# A nanobody on the surface of RsfS

The surface this nanobody covers on RsfS, the ribosomal silencing factor from Candidatus Edwardsbacteria, spans strands, helix and loop. The strands expose hydrophobic side chains beside acidic ones, the helical part offers tyrosine and leucine, and the loop presents small residues, some with hydroxyl groups.

Target sequence: MVSPGQQLAREIAHLTLNKKAFDVTVLDVRGLSTAADFFVIASGATDIQIRAIRRAIEEGLQPKGIKALHIEGEKTASWLLMDYVDVVVHIMQPRVRDYYNLEALWGDAPREEVKD

Starting nanobody: QVQLQESGGGTVQPGGSLKLSCSAAPESFSRLVSVGWFRQAPGQEREFVAGILLPVGRTYYADSVKGRFTISRDNAMNAVYLQMNSVKAEDTAVYYCAASEKVVEAYLVGGYAYWGQGTQVTVSS

Folding the sequences together gives this model.
């Protein structure tokens, strides 16, 4: 049976696709990071799209009573972070994602690419 | 090469407050991605206190300081701060600022490339 954190990460990943997020990846960082169990990393081309992706996640999770503990990076929206405790979501413009290369730090983590 | 300057250490009574500062020259500071505070008491290993991922503002805290300490940044001053509230005798240590030009695992000493010289915090009744 898939853990609740893994289910949440996959659900968030699919919600990002509703607003045309791309390169959507779920990283299983259990045992590799103390910050979360799963990361969801997704790309949006513009700040407008990234904010739309963020709203899609919030609206999709609201009926289940799931709210982010923290949201960071909203003002510029070139790298937006949503903290759902067990799952941390990174929504990034492609150039920002390439520059900071988050996935390399956890290159050994099991990963799942999510497509519609 | 980044040179980090800590300040703000000193003696404080239990329950009191103290604010530590970690700064660098503007061009050096602008390259930093991860900044953390670590501390080392006599006879102890260096332990993580707090960290910040500067591009997005995400913060991290050791359980022992959560709710009492706050890490923050000041872009105008090219500095990162550690606000220490409700201090306890166990907070007595040398506090080190650490930084990296890359994203690092916040809790791990080995990820940080640059270190300050340390500032003494003494909690004394």
């Amino acid at each position: 049976m898939v853990s609740p954190g893994q289910q949440l990460a996959r659900e968030i990943a699919h919600l990002t696709l509703n607003k045309k997020a791309f390169d959507v990846t779920v990283l299983d960082v259990r045992g590799l990071s103390t910050a979360a169990d799963f990361f969801v990393i997704a790309s949006g081309a513009t700040d407008i799209q990234i904010r739309a992706i963020r709203r899609a996640i919030e609206e999709g999770l609201q009926p289940k009573g799931i709210k982010a503990l923290h949201i960071e990076g909203e003002k510029t929206a070139s790298w937006l972070l949503m903290d759902y405790v067990d799952v941390v979501v990174h929504i990034m413009q492609p150039r920002v994602r390439d520059y900071y290369n988050l996935e390399a730090l956890w290159g050994d983590a099991p990963r799942e690419e999510v497509k519609d | 090469q980044v040179q980090l300057q800590e300040s703000g250490g000193g003696t404080v009574q239990p329950g009191g407050s103290l604010k530590l500062s970690c700064s660098a020259a503007p061009e050096s500071f602008s390259r930093l991605v991860s900044v953390g505070w670590f501390r080392q008491a006599p006879g102890q290993e260096r332990e993580f206190v707090a960290g910040i991922l500067l591009p997005v503002g995400r913060t991290y805290y050791a359980d022992s300081v959560k709710g009492r300490f706050t890490i923050s940044r000041d872009n105008a001053m090219n500095a990162v701060y550690l606000q220490m509230n409700s201090v306890k005798a166990e907070d007595t240590a040398v506090y080190y600022c650490a930084a990296s030009e890359k994203v690092v695992e916040a809790y791990l000493v080995g990820g940080y490339a640059y270190w300050g010289q340390g500032t003494q915090v003494t909690v004394s009744s």

Every structure and every effect on binding here comes from computational prediction, not measurement. Numbering runs sequentially along each chain and follows no antibody scheme.

The nanobody starts out using all three binding loops. Val33 in CDR1 rests on target Tyr100, CDR2 lies mainly across the strands, and CDR3 reaches the helix and loop. Each round makes swaps in the template, our best binder so far.

## Hydrophobic contacts on the strands and helix

Round 1. How would swapping leucine 53 to valine and valine 104 to aspartate change engagement with the target?

Result: Predicted engagement weakens greatly. In the template, Leu53 of CDR2 sits against target Trp79, while Val104 of CDR3 grazes target Leu105. The variant cannot be placed reliably, so its contacts are unknown. Shortening a hydrophobic side chain or bringing charge near a leucine could each be costly.

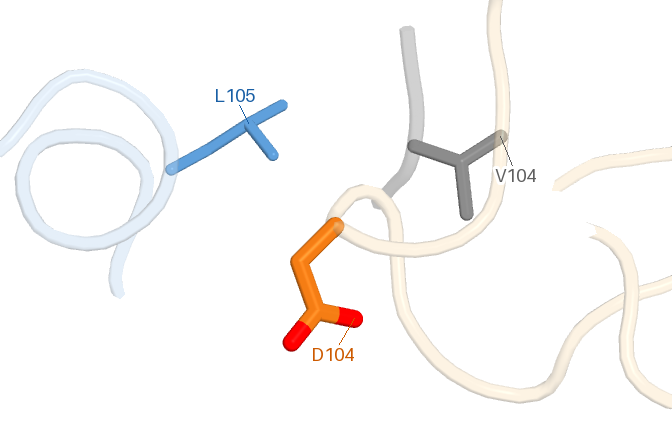
Valine 104 to aspartate near target Leu105, overlaid on the template's pose, with the old side chain gray, the new one orange and the target blue. Only one of the repeated predictions is pictured each time, with dashes for its possible hydrogen bonds; a bond that most other predictions lack is treated as absent in the text.

Round 2. Does valine 103 to phenylalanine improve binding?

Result: No, predicted binding is worse. The template's Val103, in CDR3, nestles against target Tyr100 and Leu102. Phenylalanine offers more hydrophobic surface, but without a dependable pose, the contacts cannot tell us why it loses.

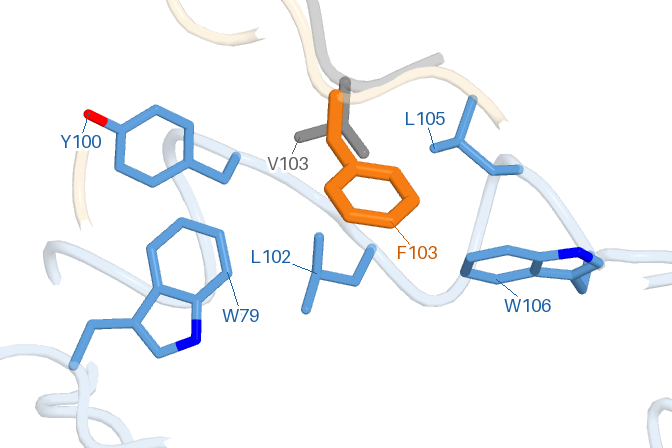
Valine 103 to phenylalanine among target Trp79, Tyr100, Leu102, Leu105 and Trp106.

Round 3. Should we consider valine 56 to leucine, with valine 103 to alanine, a downgrade?

Result: Yes, a predicted downgrade. Binder Val56, in CDR2, lies against target Glu72, Trp79 and Leu81. The new arrangement is uncertain: leucine may fit the strands differently, or alanine may be too short to keep valine's helix contacts.

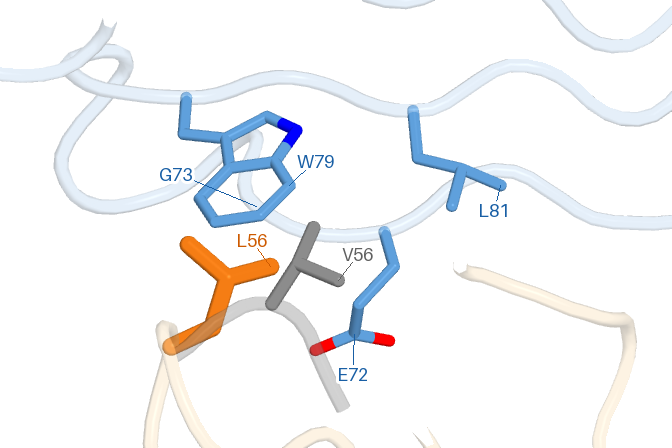
Valine 56 to leucine beside target Glu72, Gly73, Trp79 and Leu81.

Round 4. Is proline 55 to isoleucine harmful or helpful to the complex?

Result: Harmful, by prediction. Pro55 of CDR2 rests against the aromatic target residues Trp79 and Tyr100, and the variant finds no clear placement. Proline both restrains the backbone and fits well against aromatic rings, so isoleucine may sacrifice either advantage.

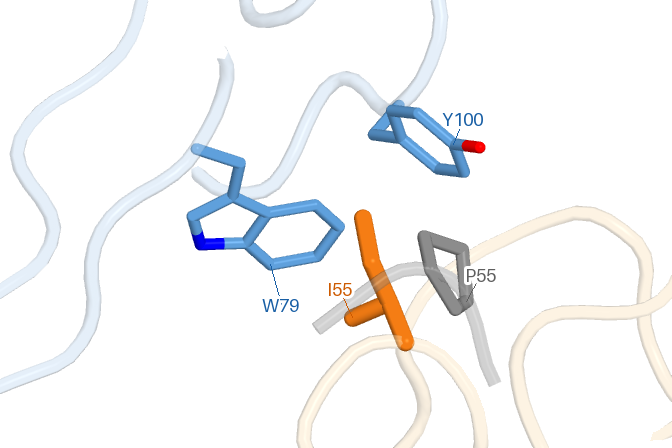
Proline 55 to isoleucine beside target Trp79 and Tyr100.

## From the aromatic patch to the hydroxyl-bearing loop

Round 5. How do proline 55 to tyrosine, valine 104 to asparagine and tyrosine 107 to aspartate change affinity?

Result: They probably lower it, with a large predicted loss. In the template, Tyr107 of CDR3 leans on target Thr34, Pro55 meets the aromatic patch, and Val104 skims target Leu105. No trustworthy pose emerges afterward, and we cannot divide the blame among the swaps.

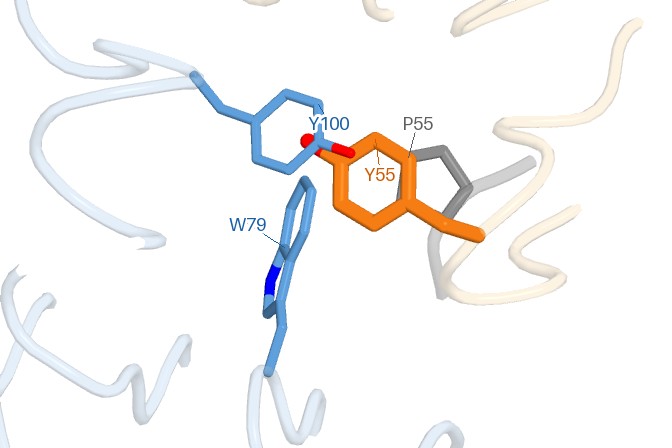
Proline 55 to tyrosine near target Trp79 and Tyr100, overlaid on the template's pose.

Round 6. What would proline 55 to tyrosine, valine 104 to isoleucine and glutamate 105 to histidine do to engagement?

Result: They weaken modelled engagement. The template's Glu105, in CDR3, hydrogen-bonds to target Ser33 and Thr34, whose hydroxyls suit a carboxylate. Histidine may be a poorer partner, but the variant's contacts are unresolved, and losing Pro55 could also explain the decline.

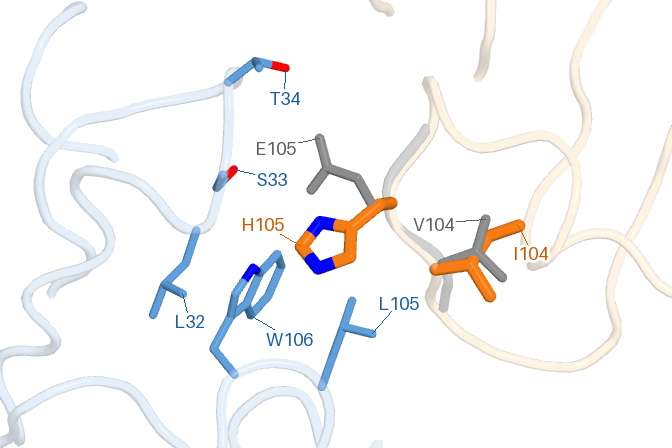
Glutamate 105 to histidine and valine 104 to isoleucine, overlaid on the template's pose near target Ser33, Thr34 and Leu105.

## CDR2 and the helix contacts of CDR3

Round 7. Does glycine 57 to alanine, with valine 103 to isoleucine, improve binding?

Result: No, computed binding worsens. Gly57 of CDR2 only brushes target Glu72, while binder Val103 sits on the helix. Each swap adds just one carbon, yet the variant has no settled pose, and either could be responsible.

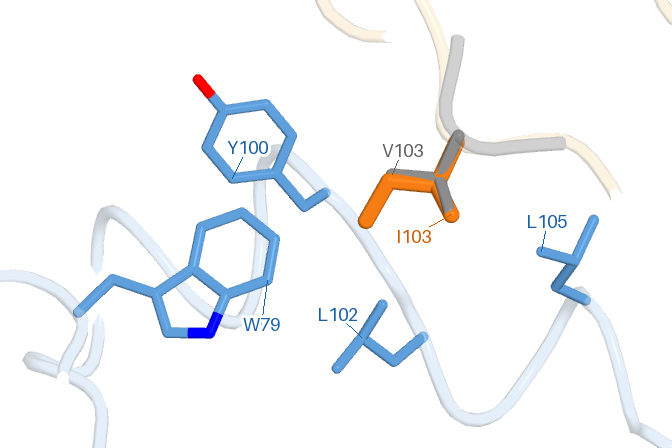
Valine 103 to isoleucine among target Trp79, Tyr100, Leu102 and Leu105.

Round 8. Is arginine 58 to tyrosine, with valine 103 to phenylalanine, a step down from the template?

Result: Yes, a predicted step down. Arg58 of CDR2 lies along target Leu81 and forms a salt bridge with target Asp83. Tyrosine cannot keep that charge pairing, and its own contacts are uncertain. However, Phe103 already loses alone, so we cannot judge Tyr58 here.

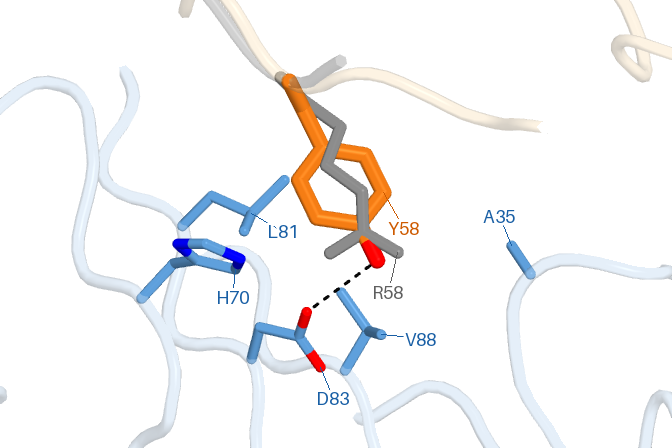
Arginine 58 to tyrosine near target Ala35, His70, Leu81 and Asp83.

Round 9. Do leucine 53 to tyrosine, glycine 57 to proline and tyrosine 60 to proline help or harm the complex?

Result: They are predicted to harm it. In the template's CDR2, Leu53 meets target Trp79, Gly57 borders target Glu72, and Tyr60 covers target Ala35. Proline restricts backbone angles and lacks an amide hydrogen, so the loop may distort, though we have no reliable structure to check.

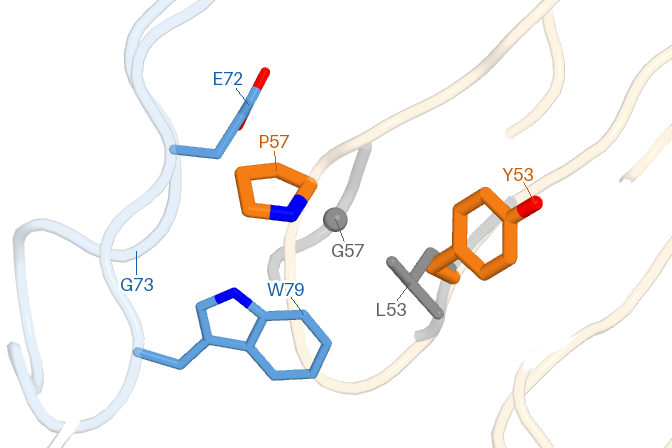
Leucine 53 to tyrosine and glycine 57 to proline, overlaid on the template's pose near target Glu72, Gly73 and Trp79.

Round 10. How does glycine 57 to alanine alone change affinity?

Result: It probably lowers it, according to the prediction. Glycine's faint contact with target Glu72 explains little, and the variant's placement is unclear. Perhaps CDR2 needs a backbone bend that glycine adopts easily, which would also fit rounds 7 and 9.

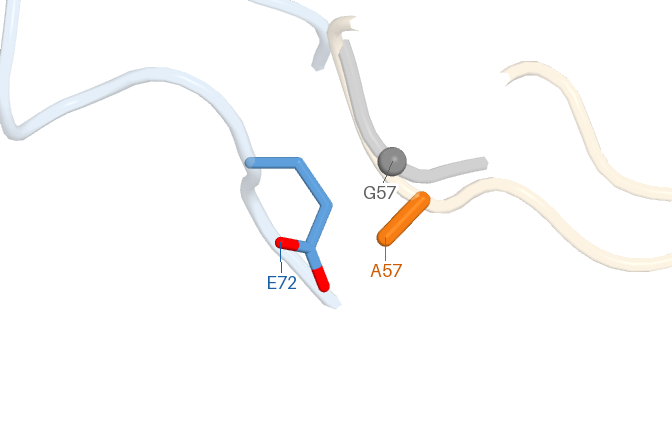
Glycine 57 to alanine beside target Glu72.

Round 11. How would valine 104 to leucine change engagement?

Result: It weakens predicted engagement. Binder Val104 hardly reaches target Leu105, and the longer side chain yields no convincing pose. The contacts leave this unexplained, but keeping the position hydrophobic is evidently not enough.

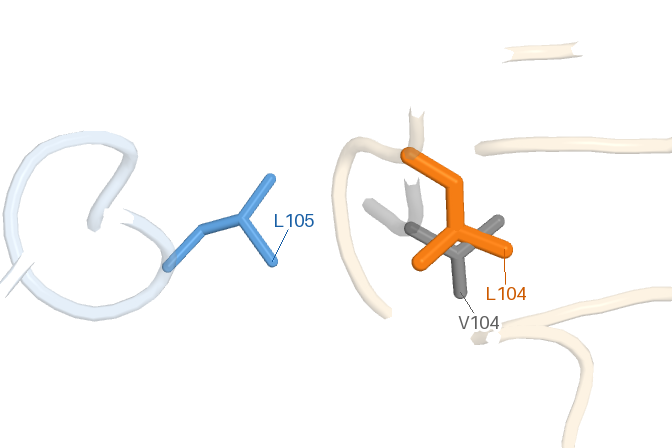
Valine 104 to leucine beside target Leu105.

Round 12. Does proline 55 to isoleucine, with tyrosine 60 to valine, improve binding?

Result: No, predicted binding is far worse, and the starting design remains the template. The binder loses the rings that meet target Trp79, Tyr100 and Ala35, and cannot be positioned with confidence. The drop exceeds that for Ile55 alone, suggesting that Tyr60 contributes something valine cannot.

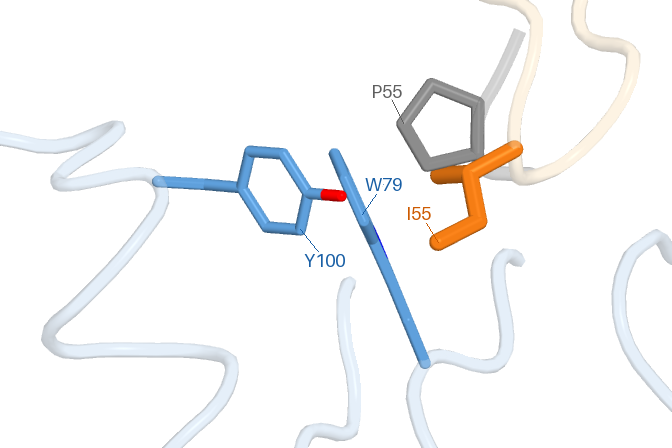
Proline 55 to isoleucine near target Trp79 and Tyr100, overlaid on the template's pose.

## Polar partners on the loop and strands

Round 13. Should glutamate 105 to aspartate count as a downgrade?

Result: No, it is a large predicted upgrade, and Asp105 enters the template. Glutamate's hydrogen bonds to target Ser33 and Thr34 give way to glancing contacts with target Leu32, Ser33, Thr34 and Leu105. Meanwhile, binder Tyr107 gains contact with target Ala35.

Those contacts do not readily explain so large a gain. Aspartate keeps the charge while being one carbon shorter, which may let CDR3 settle more comfortably against the target's loop.

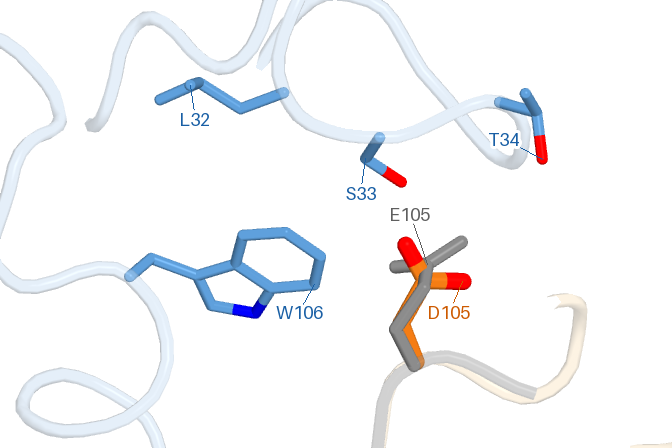
Glutamate 105 to aspartate among target Leu32, Ser33, Thr34 and Trp106.

Round 14. Are arginine 58 to tyrosine and valine 103 to tyrosine harmful or helpful together?

Result: Helpful in the prediction, and both join the template. Binder Tyr58 trades the salt bridge to target Asp83 for a hydrogen bond and lies against target Glu72, Leu81 and Asp83. Binder Tyr103 gives up target Tyr100, keeps Leu102, and reaches Leu105 and Trp106, hydrogen-bonding to the latter.

Each tyrosine thus combines packing with a polar interaction. Round 8 tests a similar pair, lacking only the hydroxyl at position 103, but its template also lacks Asp105. We therefore cannot credit that hydroxyl, or either swap, alone.

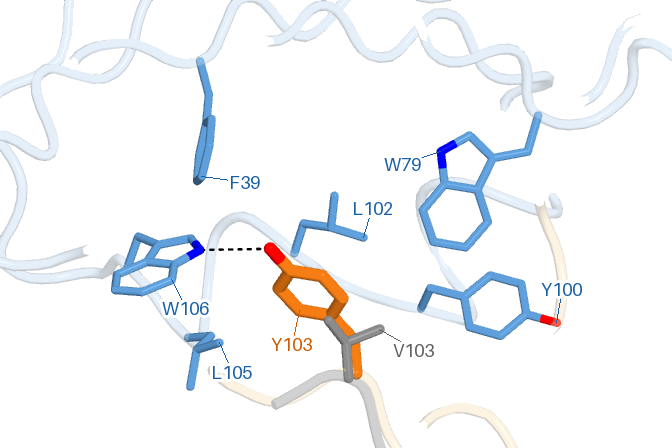
Valine 103 to tyrosine among target Phe39, Trp79, Tyr100, Leu102, Leu105 and Trp106.

## The CDR3 backbone and the strand surface

Round 15. How do alanine 106 to proline and tyrosine 107 to glycine change affinity?

Result: They probably leave it about unchanged, by prediction, so the template stays. In CDR3, Ala106 has no consistent partner, whereas Pro106 rests on target Ala35. Gly107 replaces tyrosine's packing against target Thr34 and Ala35 with a backbone hydrogen bond to Thr34.

Binder Asp105 now hydrogen-bonds to target Ser33 and the Thr34 backbone, but binder Tyr103 loses its bond to target Trp106. The gains and losses plausibly cancel.

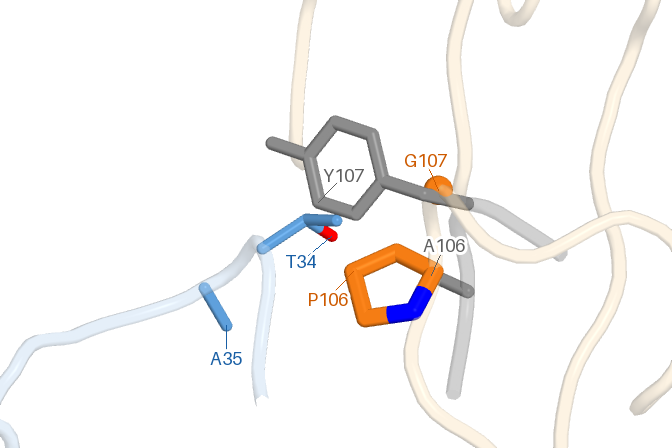
Alanine 106 to proline and tyrosine 107 to glycine beside target Thr34 and Ala35.

Round 16. How would valine 56 to isoleucine, alanine 106 to proline and tyrosine 107 to glycine change engagement?

Result: They strengthen predicted engagement, and all three are carried forward. The CDR3 contacts shift as in round 15, while binder Ile56 keeps target Trp79 and Leu81 and exchanges Glu72 for Gly73.

Only Ile56 separates these two variants, so it earns the credit in this setting. Unlike the leucine of round 3, isoleucine extends valine while keeping its branch next to the backbone, which may suit the strands.

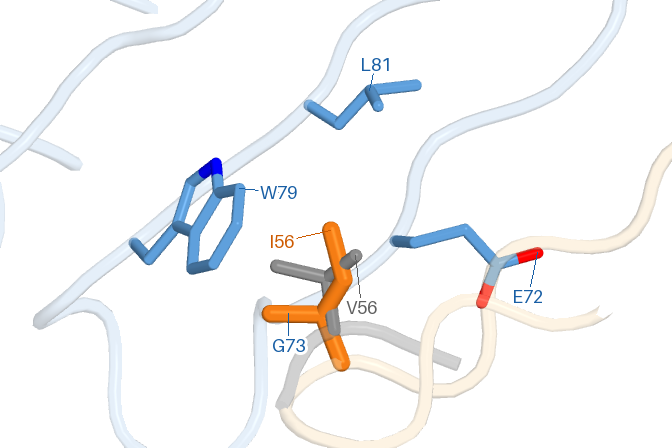
Valine 56 to isoleucine beside target Glu72, Gly73, Trp79 and Leu81.

## The whole interface

The round 16 design is the best overall and is predicted to bind far better than the start. It carries Ile56, Tyr58, Tyr103, Asp105, Pro106 and Gly107.

Final nanobody: QVQLQESGGGTVQPGGSLKLSCSAAPESFSRLVSVGWFRQAPGQEREFVAGILLPIGYTYYADSVKGRFTISRDNAMNAVYLQMNSVKAEDTAVYYCAASEKYVDPGLVGGYAYWGQGTQVTVSS

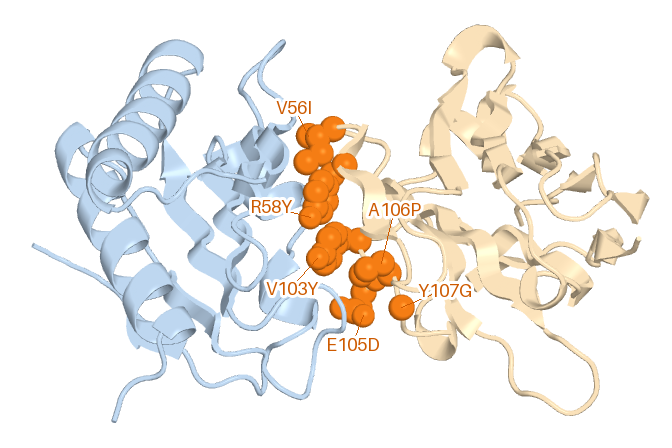
The final complex, with the target pale blue, the binder pale orange and side chains that differ from the start as orange spheres.

So what does RsfS want from a binder? Over target Trp79, Leu81 and Tyr100, the predictions favor hydrophobic cover from binder Val33, Leu53, Pro55 and Ile56. They favor tyrosines at binder positions 58 and 103, as a pair alongside Asp105, facing target Asp83 and the helix leucines respectively. At target Ser33 and Thr34, they favor the short carboxylate of binder Asp105, the largest single improvement. Binder Pro106 with Gly107 is an acceptable alternative along that loop, with no clear benefit of its own.

The predictions argue for keeping binder Pro55, Gly57 and Val104, and for avoiding phenylalanine at 103, although those swaps are tested only on the starting design. Keeping Leu53 and Tyr60 also looks prudent, on the weaker evidence of combined swaps.